The target is an ArsR family transcriptional regulator from Burkholderiaceae.

Target sequence: MDYTPGISHLASLLADPGRAAMLWALMDGSARPAGELALIAGLSASSTSGHLARLSEGGLLVAETRGRNRYYRLAAPEIGVAIEALASASLASQPPRLRAVPVSRTAPPALRQARLL

Starting antibody Fv, numbered sequentially along each chain: VH: QVQLVQSGAEVKKPGSSVKVSCRASGGTISDLALSWVRQAPGQGLEWMGGIVPSYGITHYAQKFQGRVTITADASTSTAYMELSSLRSEDTAVYYCARLTLFWLEDGDGPTLPFDYWGQGTLVTVSS VL: AIRMTQSPSSVSASVGDRVTITCRASQSIDDDLAWYQQKPGKAPKLLIYSADLLASGVPSRFSGSGSGTDFTLTISSLQPEDFATYYCQQSYDSSRTFGPGTKVDIK

All the structures and binding effects that follow come from computation, not from measurement.

Round 1 puts aspartate in place of heavy-chain Leu101, in CDR-H3. Engineered into the starting antibody, our first template, this mutation is predicted to loosen binding greatly. The leucine rests against target Pro33 and Gly35, and its backbone hydrogen-bonds to that of Gly35. With aspartate, the antibody has no reliable modelled position on the target. Trading a nonpolar contact for a charge that is costly to strip of water may be the problem in this setting. The template stays as it is.

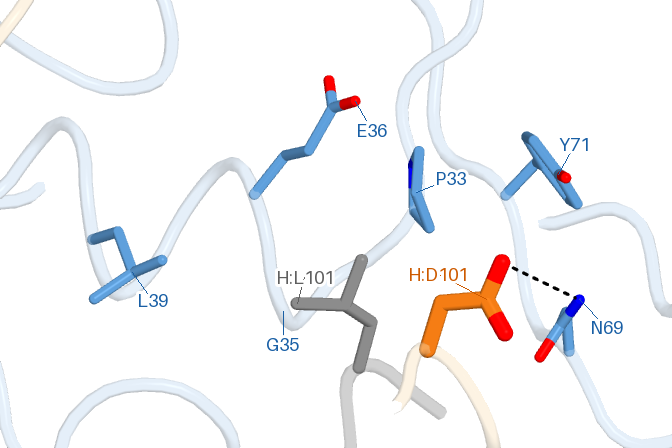
Aspartate (orange) in place of heavy-chain Leu101 (gray), with target residues in blue, including Pro33 and Gly35. Each close-up shows one of several predicted models, with close polar atoms joined by dashes; the discussion ignores those that don't recur across predictions.

Round 2 combines three heavy-chain mutations: aspartate in place of Leu101, tyrosine in place of Phe102 and phenylalanine in place of Pro110. This variant is expected to bind the target more avidly than the template. Phe110 keeps the proline's contacts with target Ala34, Ala45, Thr48 and Ser49 and adds Gly35 and Ala38. These small helical residues plausibly leave room for a broad ring.

Asp101 touches target Gly35, while Tyr102 gives up the old ring's contacts with target Pro33, Asn69 and Tyr71. Among other shifts, the backbone of heavy-chain Gly107 gains a hydrogen bond to target Arg70, and heavy-chain Trp103 loses touch with target Tyr72. No single mutation can take the credit, and all three enter the template.

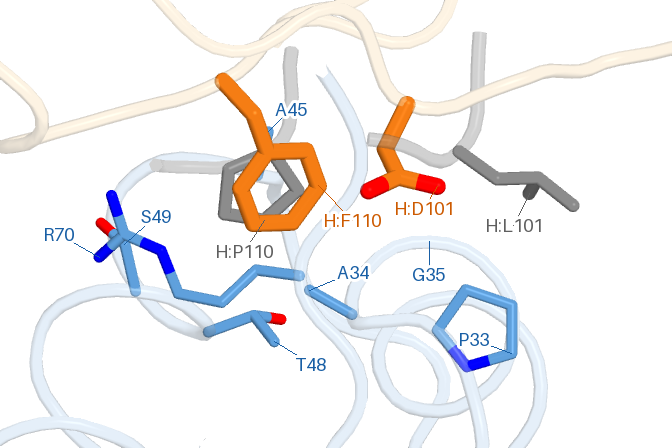
Phenylalanine in place of heavy-chain Pro110 and aspartate in place of heavy-chain Leu101, with target Ala34, Gly35, Ala45 and Thr48.

Round 3 tries phenylalanine in place of heavy-chain Leu112, also in CDR-H3. With this mutation, the antibody's modelled hold on the target loosens sharply. In the current template the leucine touches only target Gly35, and the variant yields no trustworthy complex. The larger, stiffer ring may be hard to seat in these surroundings, though no contacts are available to show it. The mutation is not kept.

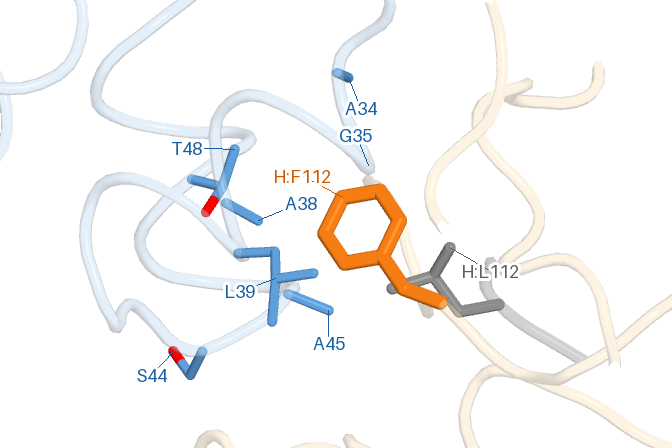
Phenylalanine in place of heavy-chain Leu112, with target Gly35, Ala38, Leu39 and Ala45.

Round 4 moves to CDR-L3. Here's the takeaway for isoleucine in place of light-chain Ser94: predicted binding improves. The serine has no lasting contact with the target, whereas isoleucine reaches target Leu39. Covering that hydrophobic helix residue with a branched, nonpolar side chain probably outweighs the loss of a contact between heavy-chain Val52 and target Ile40. Ile94 joins the template.

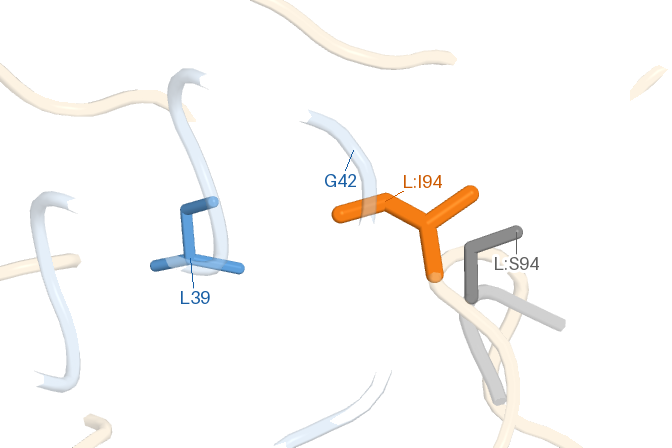
Isoleucine in place of light-chain Ser94, with target Leu39 and Gly42.

Round 5 places phenylalanine in place of heavy-chain Gly109, in CDR-H3. Computed affinity after this mutation stands far below that of the template. The glycine only grazes target Ser49, and the variant cannot be placed on the target with any certainty. Glycine permits backbone turns that other residues resist, so the loop may need its flexibility or simply its small size. Gly109 stays.

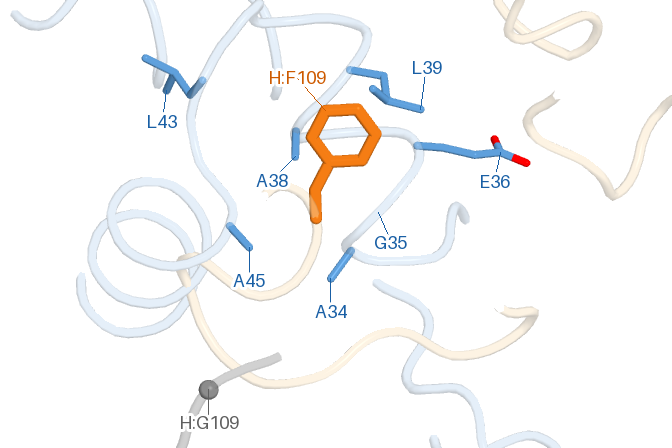
Phenylalanine in place of heavy-chain Gly109, laid onto the earlier design's pose, with target Ala34, Gly35, Leu39 and Ala45.

Round 6 returns to phenylalanine in place of heavy-chain Leu112. This variant is predicted to engage the target more strongly than the template does. The leucine now lies against target Gly35 and Leu39; the ring keeps both and extends to target Ala45, while heavy-chain Trp103 regains target Tyr72.

The same mutation fares very badly in round 3, and the only sequence difference is light-chain Ile94. Since Ile94 and Phe112 both touch target Leu39, the isoleucine may steady an arrangement in which the ring fits. A mutation's effect can therefore reverse when its surroundings change. Phe112 is carried forward.

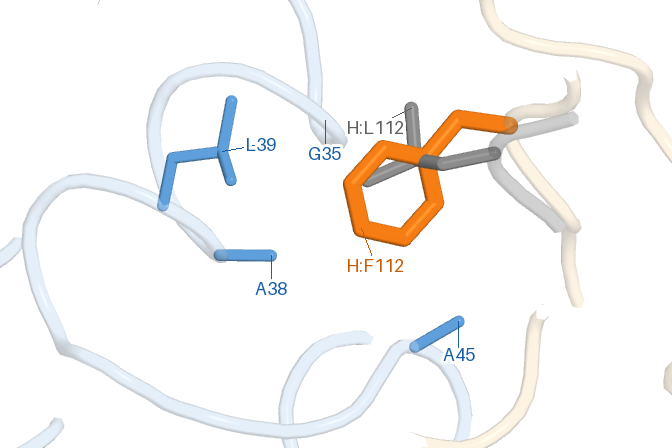
Phenylalanine in place of heavy-chain Leu112, shown with target Gly35, Ala38, Leu39 and Ala45.

Round 7 brings together tyrosine in place of heavy-chain Asp31, serine in place of heavy-chain Leu99 and proline in place of light-chain Ile94. Built into the template, these mutations severely loosen predicted binding. Beforehand, Asp31 in CDR-H1 just brushes target Glu36, Leu99 in CDR-H3 skims target Leu39, and Ile94 sits against target Leu39 and Gly42. Afterward, no dependable binding geometry emerges. Thinning the nonpolar cover over Leu39 is a reasonable suspect, but the three effects cannot be separated. None of the mutations is kept.

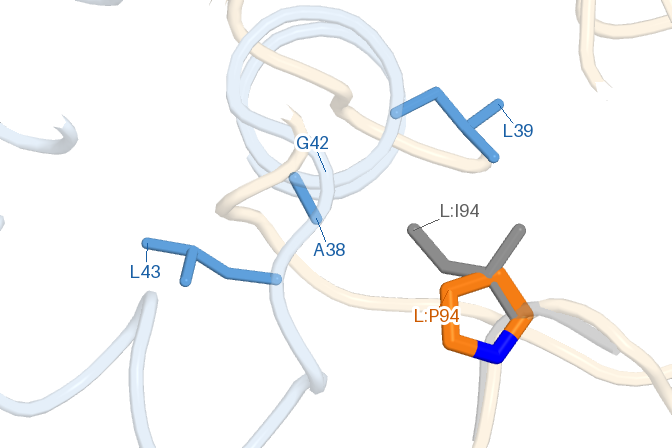
Proline in place of light-chain Ile94, laid onto the earlier design's pose, with target Leu39, Gly42 and Leu43.

Round 8 tests aspartate in place of heavy-chain Phe112. The variant is expected to bind less avidly than the template. Where the ring spans target Gly35, Leu39 and Ala45, aspartate makes only glancing contact with Gly35. A short, charged side chain seems poorly suited to a patch that offers no compensating charge, and the template retains Phe112.

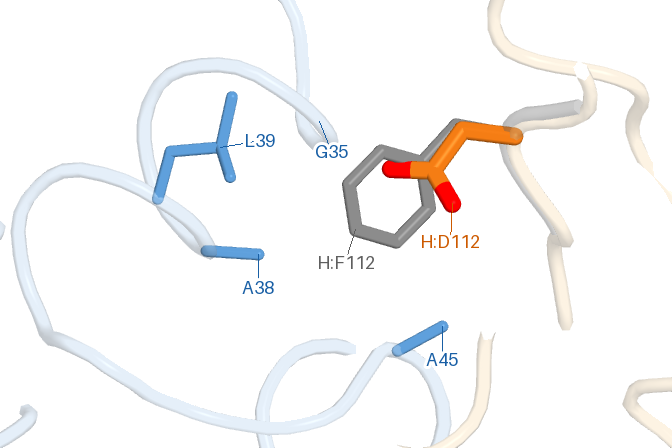
Aspartate in place of heavy-chain Phe112, with target Gly35, Leu39 and Ala45.

Round 9 introduces aspartate in place of heavy-chain Leu99. With it, the antibody's computed hold on the target loosens drastically. The leucine has only marginal contact with target Leu39, yet the variant finds no convincing bound position. So faint a contact does not explain so large a loss. Leu99 may instead support the base of CDR-H3, which would also be consistent with the serine-containing variant of round 7. The leucine remains.

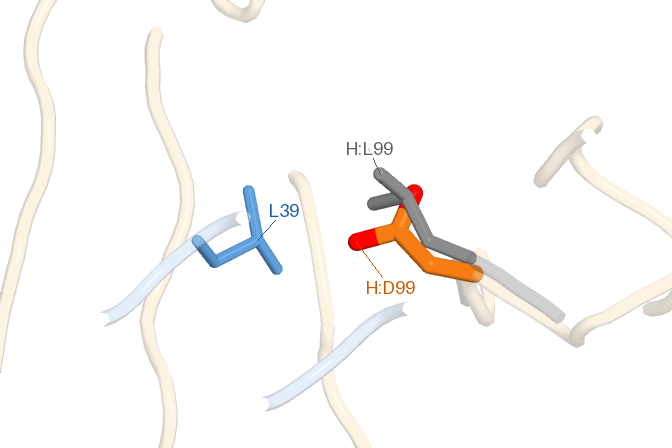
Aspartate in place of heavy-chain Leu99, with target Leu39.

Round 10 turns to CDR-H2. The takeaway for lysine in place of heavy-chain Ser54 is that predicted binding deteriorates badly. The serine hydrogen-bonds to target Arg32, whereas the lysine variant gives no reliable complex. Lysine would bring a long, positively charged side chain close to a positively charged arginine, so crowding and repulsion could both add to the loss of the bond. Ser54 is retained.

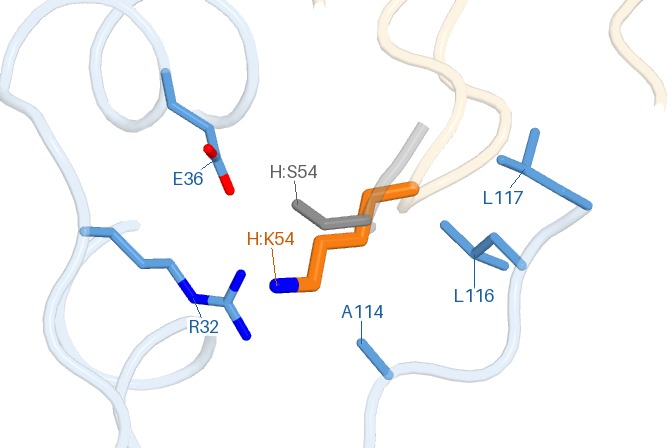
Lysine in place of heavy-chain Ser54, with target Arg32 and Glu36.

Round 11 puts leucine in place of heavy-chain Asp101, restoring the starting residue. Modelled affinity after this mutation stands far below the template's. By now Asp101 nestles against target Ala34 and hydrogen-bonds to the backbone of Ala34 and Gly35. These residues begin a helix, where exposed amide groups generally welcome a carboxylate. Leucine's side chain cannot make such bonds, and the variant's placement becomes uncertain.

Compare round 1, where the opposite exchange is also very damaging. The preference at position 101 apparently depends on its neighbours, perhaps because the mutations accumulated since then position aspartate to cap the helix. Asp101 stays.

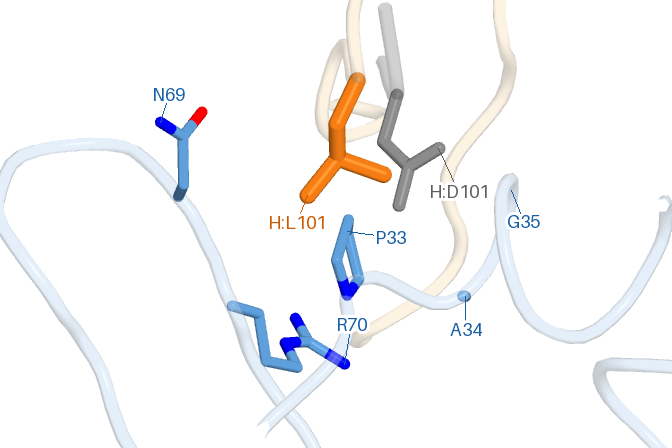
Leucine in place of heavy-chain Asp101, laid onto the earlier design's pose, with target Pro33, Ala34 and Gly35.

Round 12 tries lysine in place of heavy-chain Phe110. This variant is predicted to engage the target far less strongly than the template does. The ring covers target Ala34, Gly35, Ala45, Thr48 and Ser49, bridging two helices, and with lysine no credible bound arrangement appears. A flexible chain with a charged tip is probably a poor substitute for a flat ring on this uncharged surface. The template is unchanged.

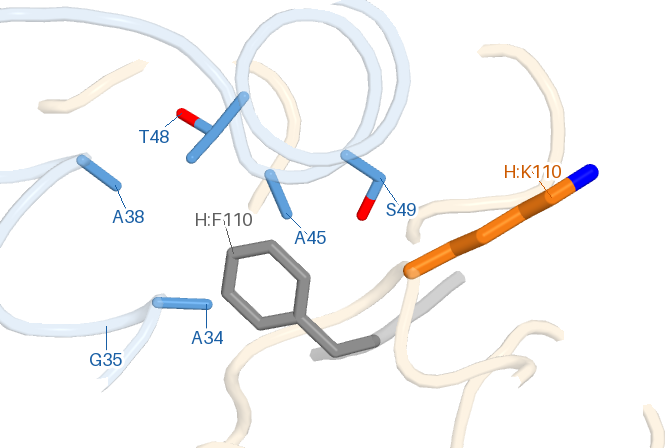
Lysine in place of heavy-chain Phe110, with target Ala34, Ala45, Thr48 and Ser49.

Round 13 uses valine in place of heavy-chain Ile57, in CDR-H2. Engineered into the template, this mutation tightens predicted binding. Both residues lean on target Ile40, and valine keeps the branched, nonpolar character with one carbon fewer. A new contact appears elsewhere, between heavy-chain Phe112 and target Ala38. The smaller residue may let the interface settle differently, although its own contacts do not explain the gain. Val57 enters the template.

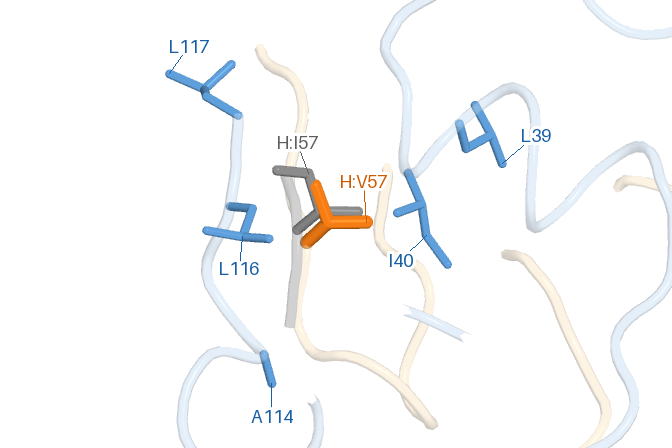
Valine in place of heavy-chain Ile57, with target Leu39 and Ile40.

Round 14 tests proline in place of heavy-chain Ser54. The variant is expected to bind much less avidly than the template. The hydrogen bond to target Arg32 dwindles to a faint touch, and a new contact between heavy-chain Val52 and target Ile40 does not compensate. Proline lacks a hydroxyl and also constrains the backbone. Together with the lysine result, this suggests a need for a small hydrogen-bonding residue, and serine stays.

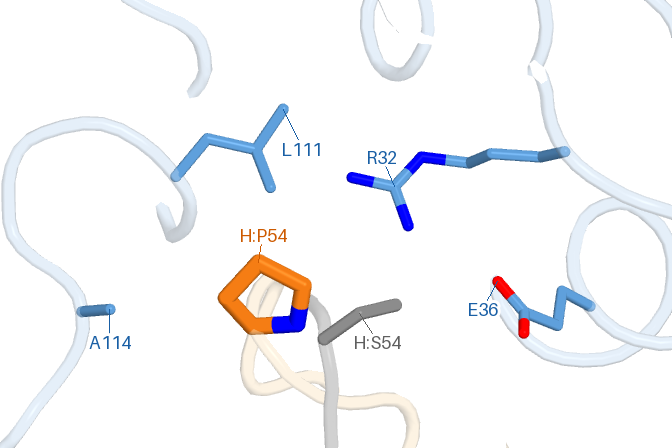
Proline in place of heavy-chain Ser54, with target Arg32 and Glu36.

Round 15 introduces tyrosine in place of heavy-chain Phe110. With this added hydroxyl, the antibody's modelled hold loosens greatly. Tyrosine keeps target Ala34, contacts and hydrogen-bonds to target Tyr72, and forms a backbone hydrogen bond with target Ser49. However, it leaves target Gly35, Ala45 and Thr48, and the antibody shifts.

Heavy-chain Trp103 loses target Ala34 and Tyr72, and heavy-chain Phe112 loses target Leu39, although heavy-chain Val52 and Leu99 pick up contacts. Accommodating the hydroxyl appears to cost more in aromatic packing than the new bonds repay. Phe110 is kept.

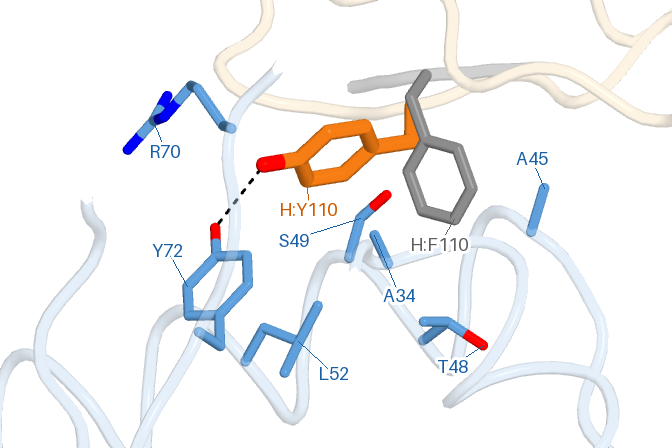
Tyrosine in place of heavy-chain Phe110, with target Ala34, Ser49 and Tyr72.

Round 16 stays in CDR-H3. Here's the takeaway for tyrosine in place of heavy-chain Trp103: predicted binding holds about steady. Tryptophan lies against target Ala34, Arg70 and Tyr72. Tyrosine contacts the target strand at Asn69 and Arg70 and hydrogen-bonds to the Arg70 backbone, while heavy-chain Asp101 loses its packing against target Ala34. The new bond may roughly offset the reduced nonpolar contact. The template keeps Trp103.

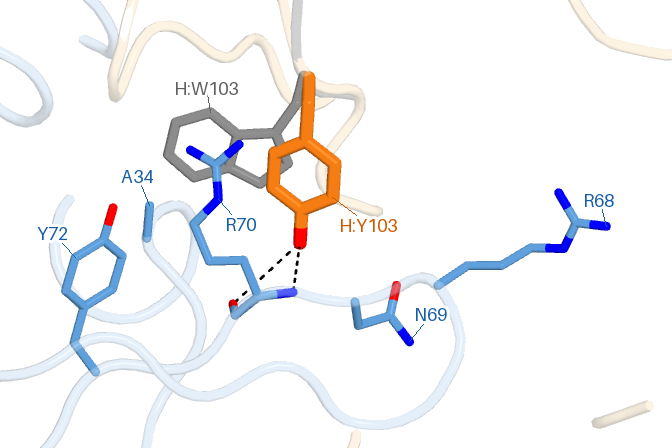
Tyrosine in place of heavy-chain Trp103, with target Ala34, Asn69, Arg70 and Tyr72.

The best design overall is the template from round 13, predicted to bind far better than the starting antibody. It carries heavy-chain Val57, Asp101, Tyr102, Phe110 and Phe112, together with light-chain Ile94.

Final sequence: VH: QVQLVQSGAEVKKPGSSVKVSCRASGGTISDLALSWVRQAPGQGLEWMGGIVPSYGVTHYAQKFQGRVTITADASTSTAYMELSSLRSEDTAVYYCARLTDYWLEDGDGFTFPFDYWGQGTLVTVSS VL: AIRMTQSPSSVSASVGDRVTITCRASQSIDDDLAWYQQKPGKAPKLLIYSADLLASGVPSRFSGSGSGTDFTLTISSLQPEDFATYYCQQSYDISRTFGPGTKVDIK

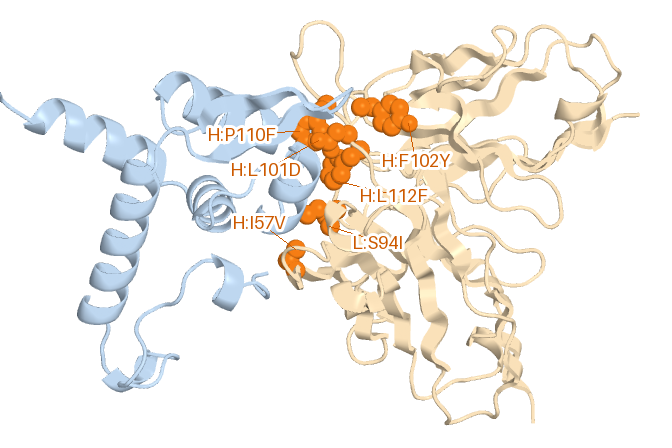
The whole final complex, with the target in pale blue, the antibody in pale orange and the side chains that differ from the start as orange spheres.

Against this target, the predictions favor nonpolar cover for the helical surface from Ala34 to Ser49. Heavy-chain Phe110 and Phe112 supply flat rings over its small residues, while light-chain Ile94 covers target Leu39, Gly42 and Leu43. Compact heavy-chain Val52 and Val57 meet target Leu39 and Ile40, and heavy-chain Tyr55, never varied here, lies against target Ala25, Arg32 and Ile40. At heavy-chain position 103, either tryptophan or tyrosine suits the strand around target Arg70.

The favored polar contacts are closely placed ones: heavy-chain Ser54 to target Arg32, and heavy-chain Asp101 to the backbone of target Ala34 and Gly35. Heavy-chain His59, also untested, adds a hydrogen bond to the backbone of target Leu39. Some choices are favored only in company, Phe112 with Ile94 and Asp101 with the remodelled CDR-H3, so they are best carried together.

On the heavy chain, the predictions argue against aspartate at 99 or 112, lysine or proline at 54, a bulky ring at 109, and lysine or even tyrosine at 110.